# Mutating a minibinder against a TrmH family RNA methyltransferase

The target is a TrmH family RNA methyltransferase from bacterial candidate phyla. Its binding site is mostly helical and mixes nonpolar patches with charged side chains.

Target sequence: MKSAVLLPDIRSGWNVGSFFRTADSLGIDQIFLSGFTPKPPHKEISKTALDADIFVPWSYFNNSIECATLLKERGYSLVAMELTDDAISLEKFTFPKNACLVMGNEITGVSKEMLELCDSVVFIPMKGGKQSMNVSIAGSLGMWEMVKSVKI

Starting 70-residue minibinder: VPGESPRQRRIRLHFERRERRRAYLREAERKMPGLDPETRAEWRLAVAVYLASPDVEGADRAFVAFLARN

Predicted starting complex, target first:
């Protein structure tokens, strides 16, 4: 049973470092970086990862769609974090075994092509009707729910 | 720890932090199913803020206080 996170086209090394630190805390098995996402070694990642980028296994793929396709072939179920009409509330969703959480670009979210490859889409209900949340906080929520579902 | 190198200290502190944070998260996971939906939503956000905070020591203190109040 494996848990992973795919980070296509994340702009900020600060956010990437936060994802590494959260993944380390939660025991996420692998991080996949793709597209223009910064990768270790990187100044902003080093400042926020607090060595987690040394301890959490990770790989980089130049093409995000090719990365996602390969992950599905390896038996990952892709679960995108995105607000769509058919997205399931994160707290009601049960992650499958061998899940990979897919986070999107801070501004543009998860691309349509990537969403079409994902097996499920989840969102975080926002108090007061807000439509966006800091991607590092959203990622922490998603990763925590994923680990809770697959650790049993 | 007397005599440890800076590298040995980094590794030790990393694993101590990891274990401590995992213990707090397990306590939250144990308590959350018994909470009403609105309180549980607040707890989920508190966990996420804890995990995402770059100030690990400050976040640990705040989260411990959060767990103790509930």

The binder's first helix runs from target Asp51 and Phe55 past Asp24 to Trp144, while its second lies against target Thr22, Ile137 and Leu141. All structures here are computed, so read every effect on binding as a prediction rather than a measurement.

## R18P

What does proline do in place of binder Arg18, in the first helix?

Predicted affinity falls sharply. Arg18 forms a salt bridge with target Asp24, and the variant has no reliable bound arrangement. Proline removes the charge and may also distort the helix.

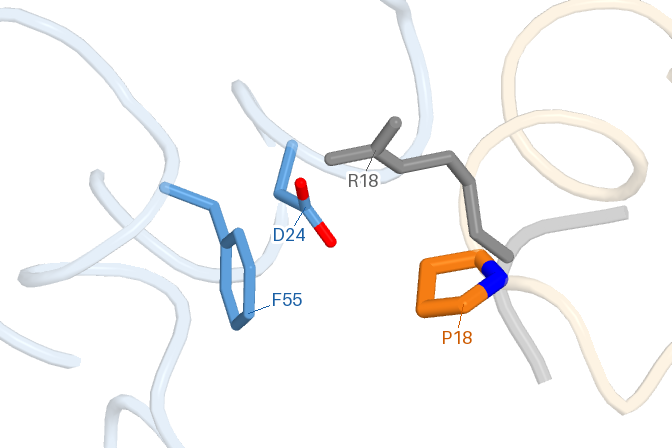
R18P overlaid on the earlier pose near target Asp24 and Phe55, with the old side chain gray, the new one orange and target residues blue. Only one of the repeated predictions is pictured each time, with dashes for its possible hydrogen bonds; the text counts only contacts that most of the models share.

## A48L

How does leucine fare at binder position 48, in the second helix?

It is predicted to bind far worse. Ala48 rests against target Leu141, whereas the variant cannot be placed with confidence, perhaps because leucine needs more room.

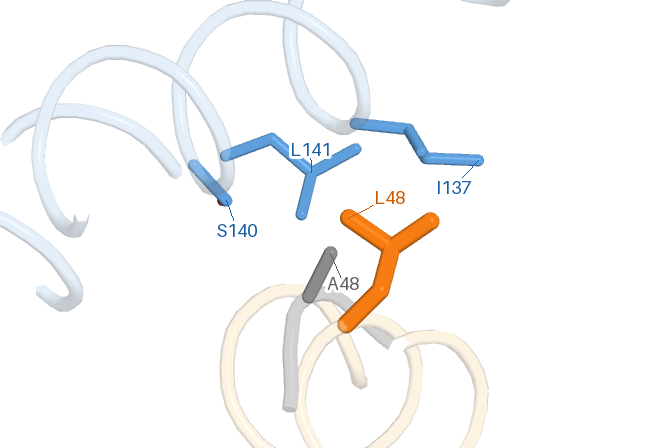
A48L beside target Ile137, Ser140 and Leu141.

## R18I, R22Q and R44K

What follows when three binder arginines become isoleucine, glutamine and lysine?

The combination is computed to be highly unfavorable. Arg18 pairs with target Asp24, Arg22 hydrogen-bonds to the backbone of target Asp24 and Ser25, and Arg44 pairs with target Glu91 and Glu145. No convincing complex remains, but no single mutation can be blamed.

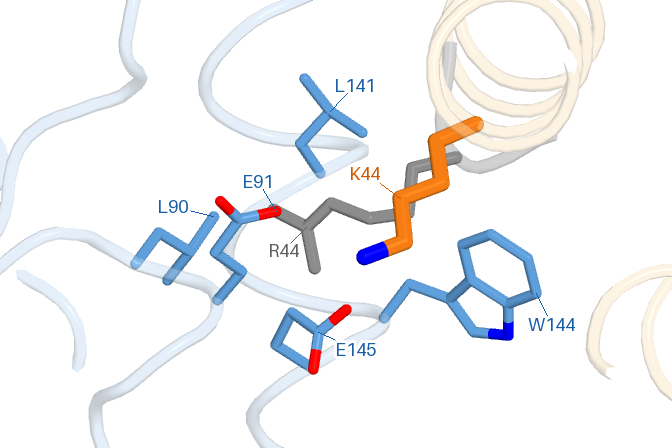
R44K near target Glu91, Trp144 and Glu145.

## L25Y

What is the effect of tyrosine at position 25 of the binder's first helix?

The mutation is predicted to be very damaging. Leu25 only grazes target Ser25, Leu26 and Trp144, yet the variant finds no dependable fit. The larger ring may crowd this space.

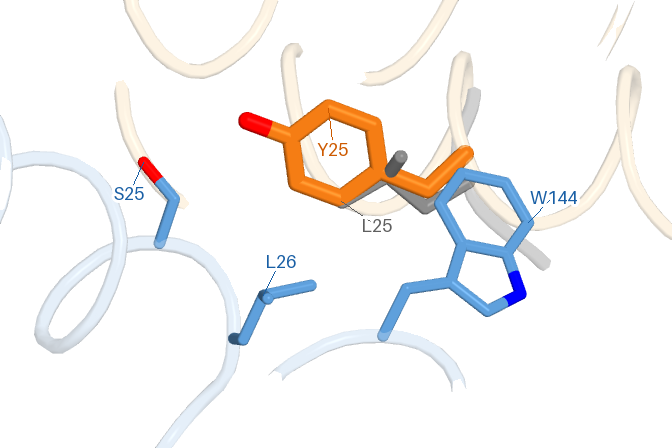
L25Y beside target Ser25, Leu26 and Trp144.

## M32E

How does glutamate compare with binder Met32, late in the first helix?

Predicted affinity rises greatly, making this the best design so far. Methionine's packing against target Trp144 gives way to a salt bridge with target Lys148, and binder Leu25 settles against target Ser25. These gains apparently outweigh repulsion from nearby target Glu145.

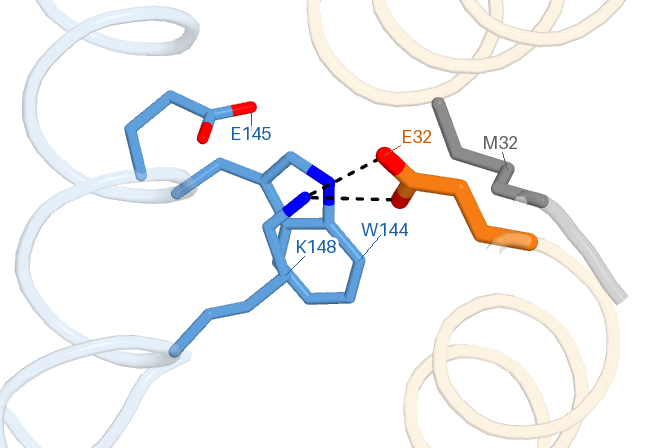
M32E near target Trp144, Glu145 and Lys148.

## E32D

What if the binder's new Glu32 becomes aspartate?

This variant is predicted to bind far worse, so Glu32 stays. Its placement is uncertain; aspartate keeps the charge but, being one carbon shorter, may not reach target Lys148.

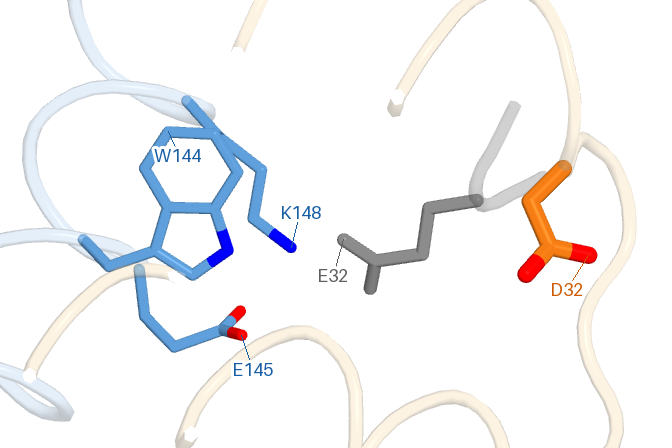
E32D overlaid on the earlier pose near target Trp144, Glu145 and Lys148.

## F15H, L51I and A52K

How do these mutations, spread over two binder helices, fare together?

They are predicted to be severely damaging. His15 loses phenylalanine's contact with target Phe55. Ile51 shifts a backbone hydrogen bond from target Thr22 to Ser25, and Lys52 bonds to target Ser136 instead of Arg21. Packing on target Asp51 also drops away, though some is gained elsewhere. The individual effects cannot be separated.

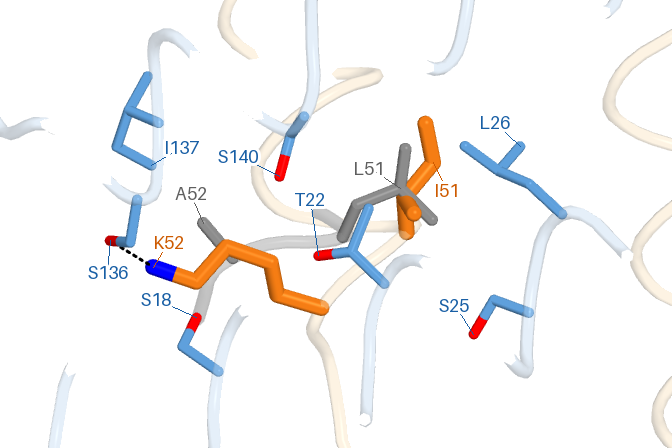
L51I and A52K among target Thr22, Ser25, Leu26, Ser136 and Ile137.

## R22G

What happens with glycine at position 22 of the binder's first helix?

Predicted affinity falls steeply. Arginine's hydrogen bonds to the backbone of target Asp24 and Ser25 vanish, and glycine may also loosen the helix. A new salt bridge from binder Glu38 to target Lys127 evidently does not compensate.

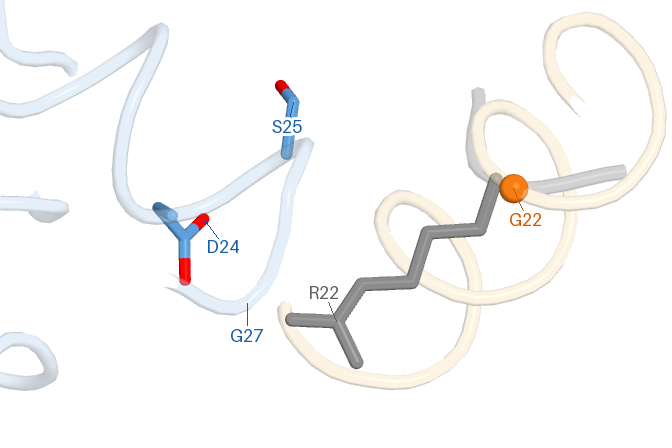
R22G near target Asp24, Ser25 and Gly27.

## A52L

How does leucine serve in place of binder Ala52, at the second helix's end?

It is computed to be strongly unfavorable. Leucine still touches target Ser136 and Ile137, but the backbone hydrogen bonds from binder positions 52 and 51 to target Arg21 and Thr22 disappear. Extra bulk probably pushes the helix end away.

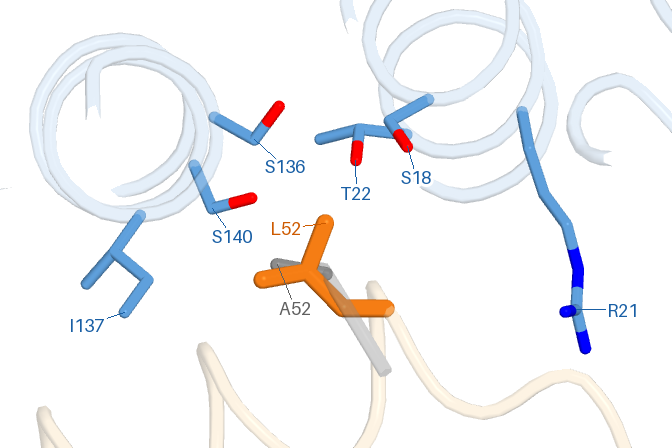
A52L among target Arg21, Thr22, Ser136 and Ile137.

## E29M

What does swapping binder Glu29 for methionine do in the first helix?

The swap is predicted to be tolerated, with essentially no change, and is not carried forward. Both side chains lie against target Trp144 and Lys148, suggesting that packing matters more than charge here.

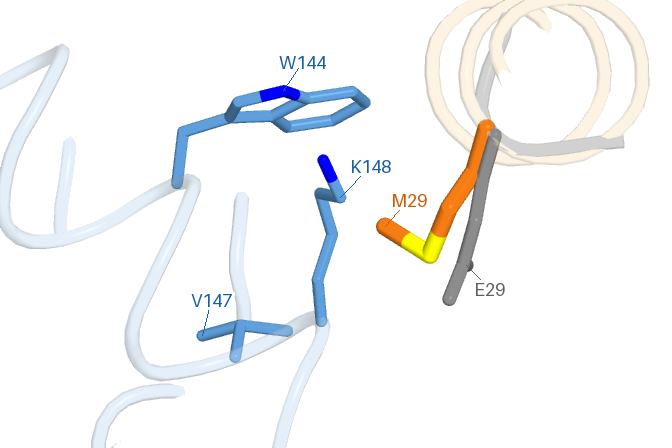
E29M beside target Trp144, Val147 and Lys148.

## H14F

How does phenylalanine compare with His14 in the binder's first helix?

The variant is predicted to bind better and becomes the best design so far. Histidine hydrogen-bonds to target Asp24 and the Leu50 backbone while touching Asp51 and Phe55. Phenylalanine gives up those bonds but packs against target Asp24, Asp51, Ala52 and Phe55, which seems the better trade. Binder Ala28 and Glu32 also gain contacts with target Trp144, while binder Arg22 loses its bond to target Ser25.

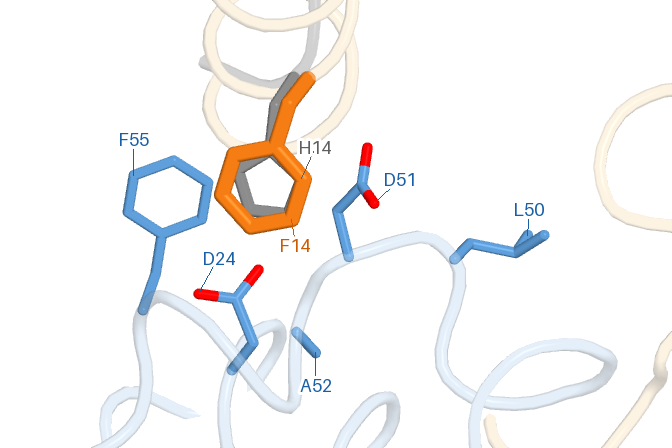
H14F among target Asp24, Leu50, Asp51, Ala52 and Phe55.

## R22L

What results from leucine at binder position 22?

The mutation is computed to be very unfavorable, and the modeled complex becomes unreliable. Leucine suits helices but cannot replace arginine's hydrogen bond to the target Asp24 backbone. Together with R22G, this suggests that the bond matters.

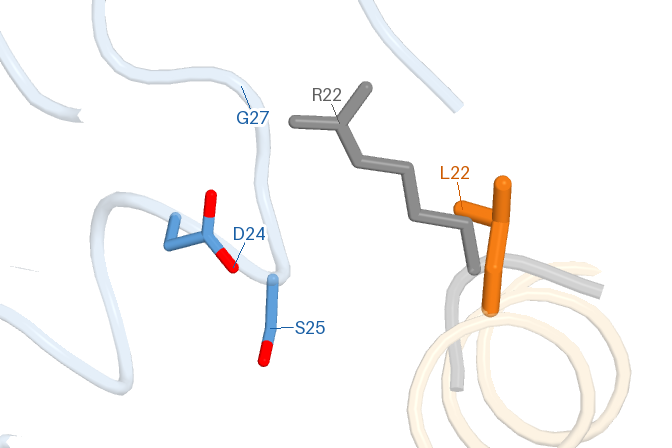
R22L near target Asp24, Ser25 and Gly27.

## R18Y

And tyrosine at binder position 18?

It is predicted to bind much worse. Arg18 both leans on target Asp24 and pairs with its charge, whereas the variant has no clear docking position. Like proline and isoleucine, tyrosine is neutral, pointing to a need for the salt bridge.

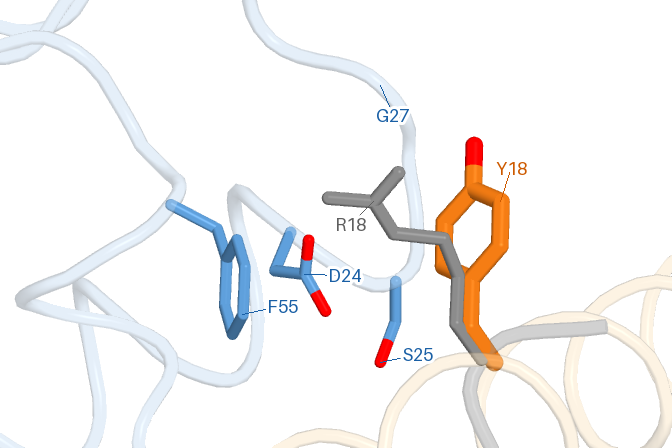
R18Y near target Asp24, Ser25 and Phe55.

## L51D

What happens when Leu51, in the binder's second helix, becomes aspartate?

Predicted affinity falls a long way, and no trustworthy pose emerges. Leucine nestles among target Thr22, Leu26 and Ser140, where burying a charge is probably costly.

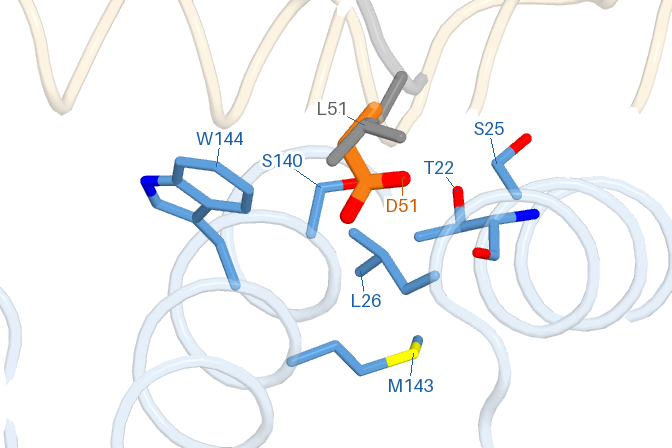
L51D overlaid on the earlier pose near target Thr22, Leu26 and Ser140.

## R44L, L51E and A52L

How does the binder respond to three second-helix mutations at once?

The set is predicted to be highly damaging, leaving the binding mode unresolved. It removes Arg44's salt bridge to target Glu145, puts charge where Leu51 packs, and repeats A52L, which was unfavorable alone. Any of these could contribute.

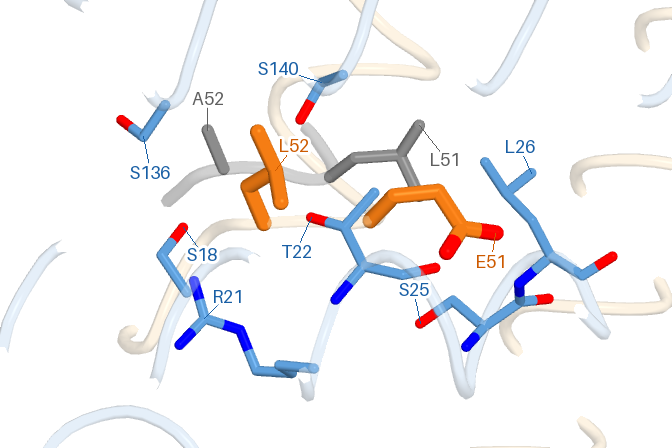
A52L and L51E overlaid on the earlier pose near target Arg21, Thr22, Leu26 and Ser136.

## A48S

What about serine at binder position 48?

This variant is predicted to bind far worse. Serine keeps alanine's contacts with target Ser140 and Leu141, though binder Ala52 slips off target Ser136. The contacts hardly explain so large an effect; burying a hydroxyl may be costly.

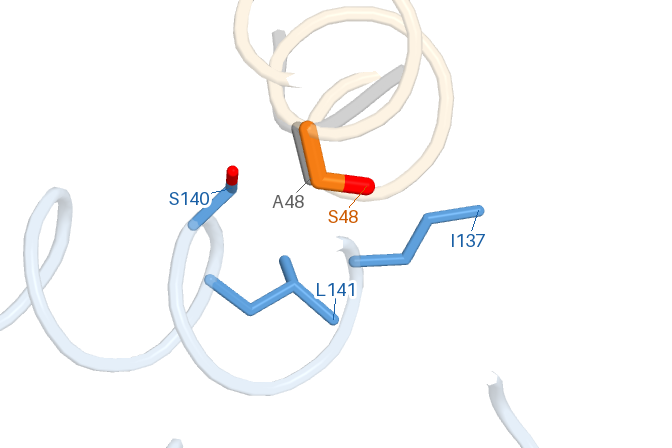
A48S beside target Ile137, Ser140 and Leu141.

## Q8E, I11V and P33A

What do these mutations along the binder's first helix do together?

They are predicted to be advantageous and are kept. Val11 rests against target Phe55, which isoleucine only brushed, while binder Ala28 loses contact with target Trp144. Positions 8 and 33 make no lasting target contact before or after. Alanine may suit the helix better than proline, but no mutation can be credited alone.

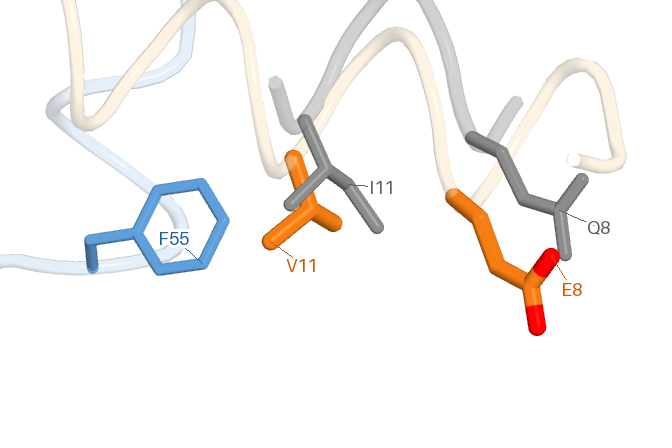
I11V and Q8E, shown with target Phe55.

## What this target wants

The best design overall carries Q8E, I11V, H14F, M32E and P33A. It is predicted to bind far better than the start, with a confidently modeled interface.

Final sequence: VPGESPRERRVRLFFERRERRRAYLREAERKEAGLDPETRAEWRLAVAVYLASPDVEGADRAFVAFLARN

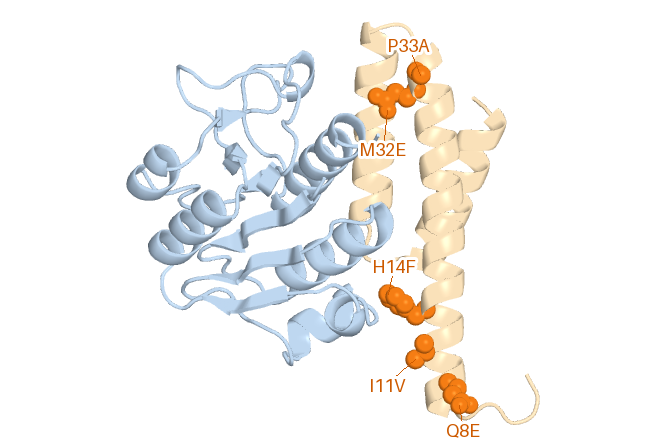
The final complex, with the target pale blue, the binder pale orange and side chains that differ from the start as orange spheres.

In the binder's first helix, the predictions favor nonpolar Val11, Phe14 and Phe15 around target Phe55, with Arg18 and Arg22 engaging the side chain and backbone of target Asp24. They favor glutamate at binder position 32 for reaching target Lys148, while position 29 accepts glutamate or methionine.

In the second helix, they favor alanine at positions 48 and 52 and nonpolar leucine at 51, a close fit that preserves backbone hydrogen bonds to target Arg21 and Thr22. Binder Arg10 and Arg44 add salt bridges to target Asp51 and Glu145, although neither is tested alone.

The predictions argue against replacing binder Arg18 or Arg22 with neutral residues, shortening Glu32, adding bulk at 25, 48 or 52, and placing a hydroxyl at 48 or a negative charge at 51.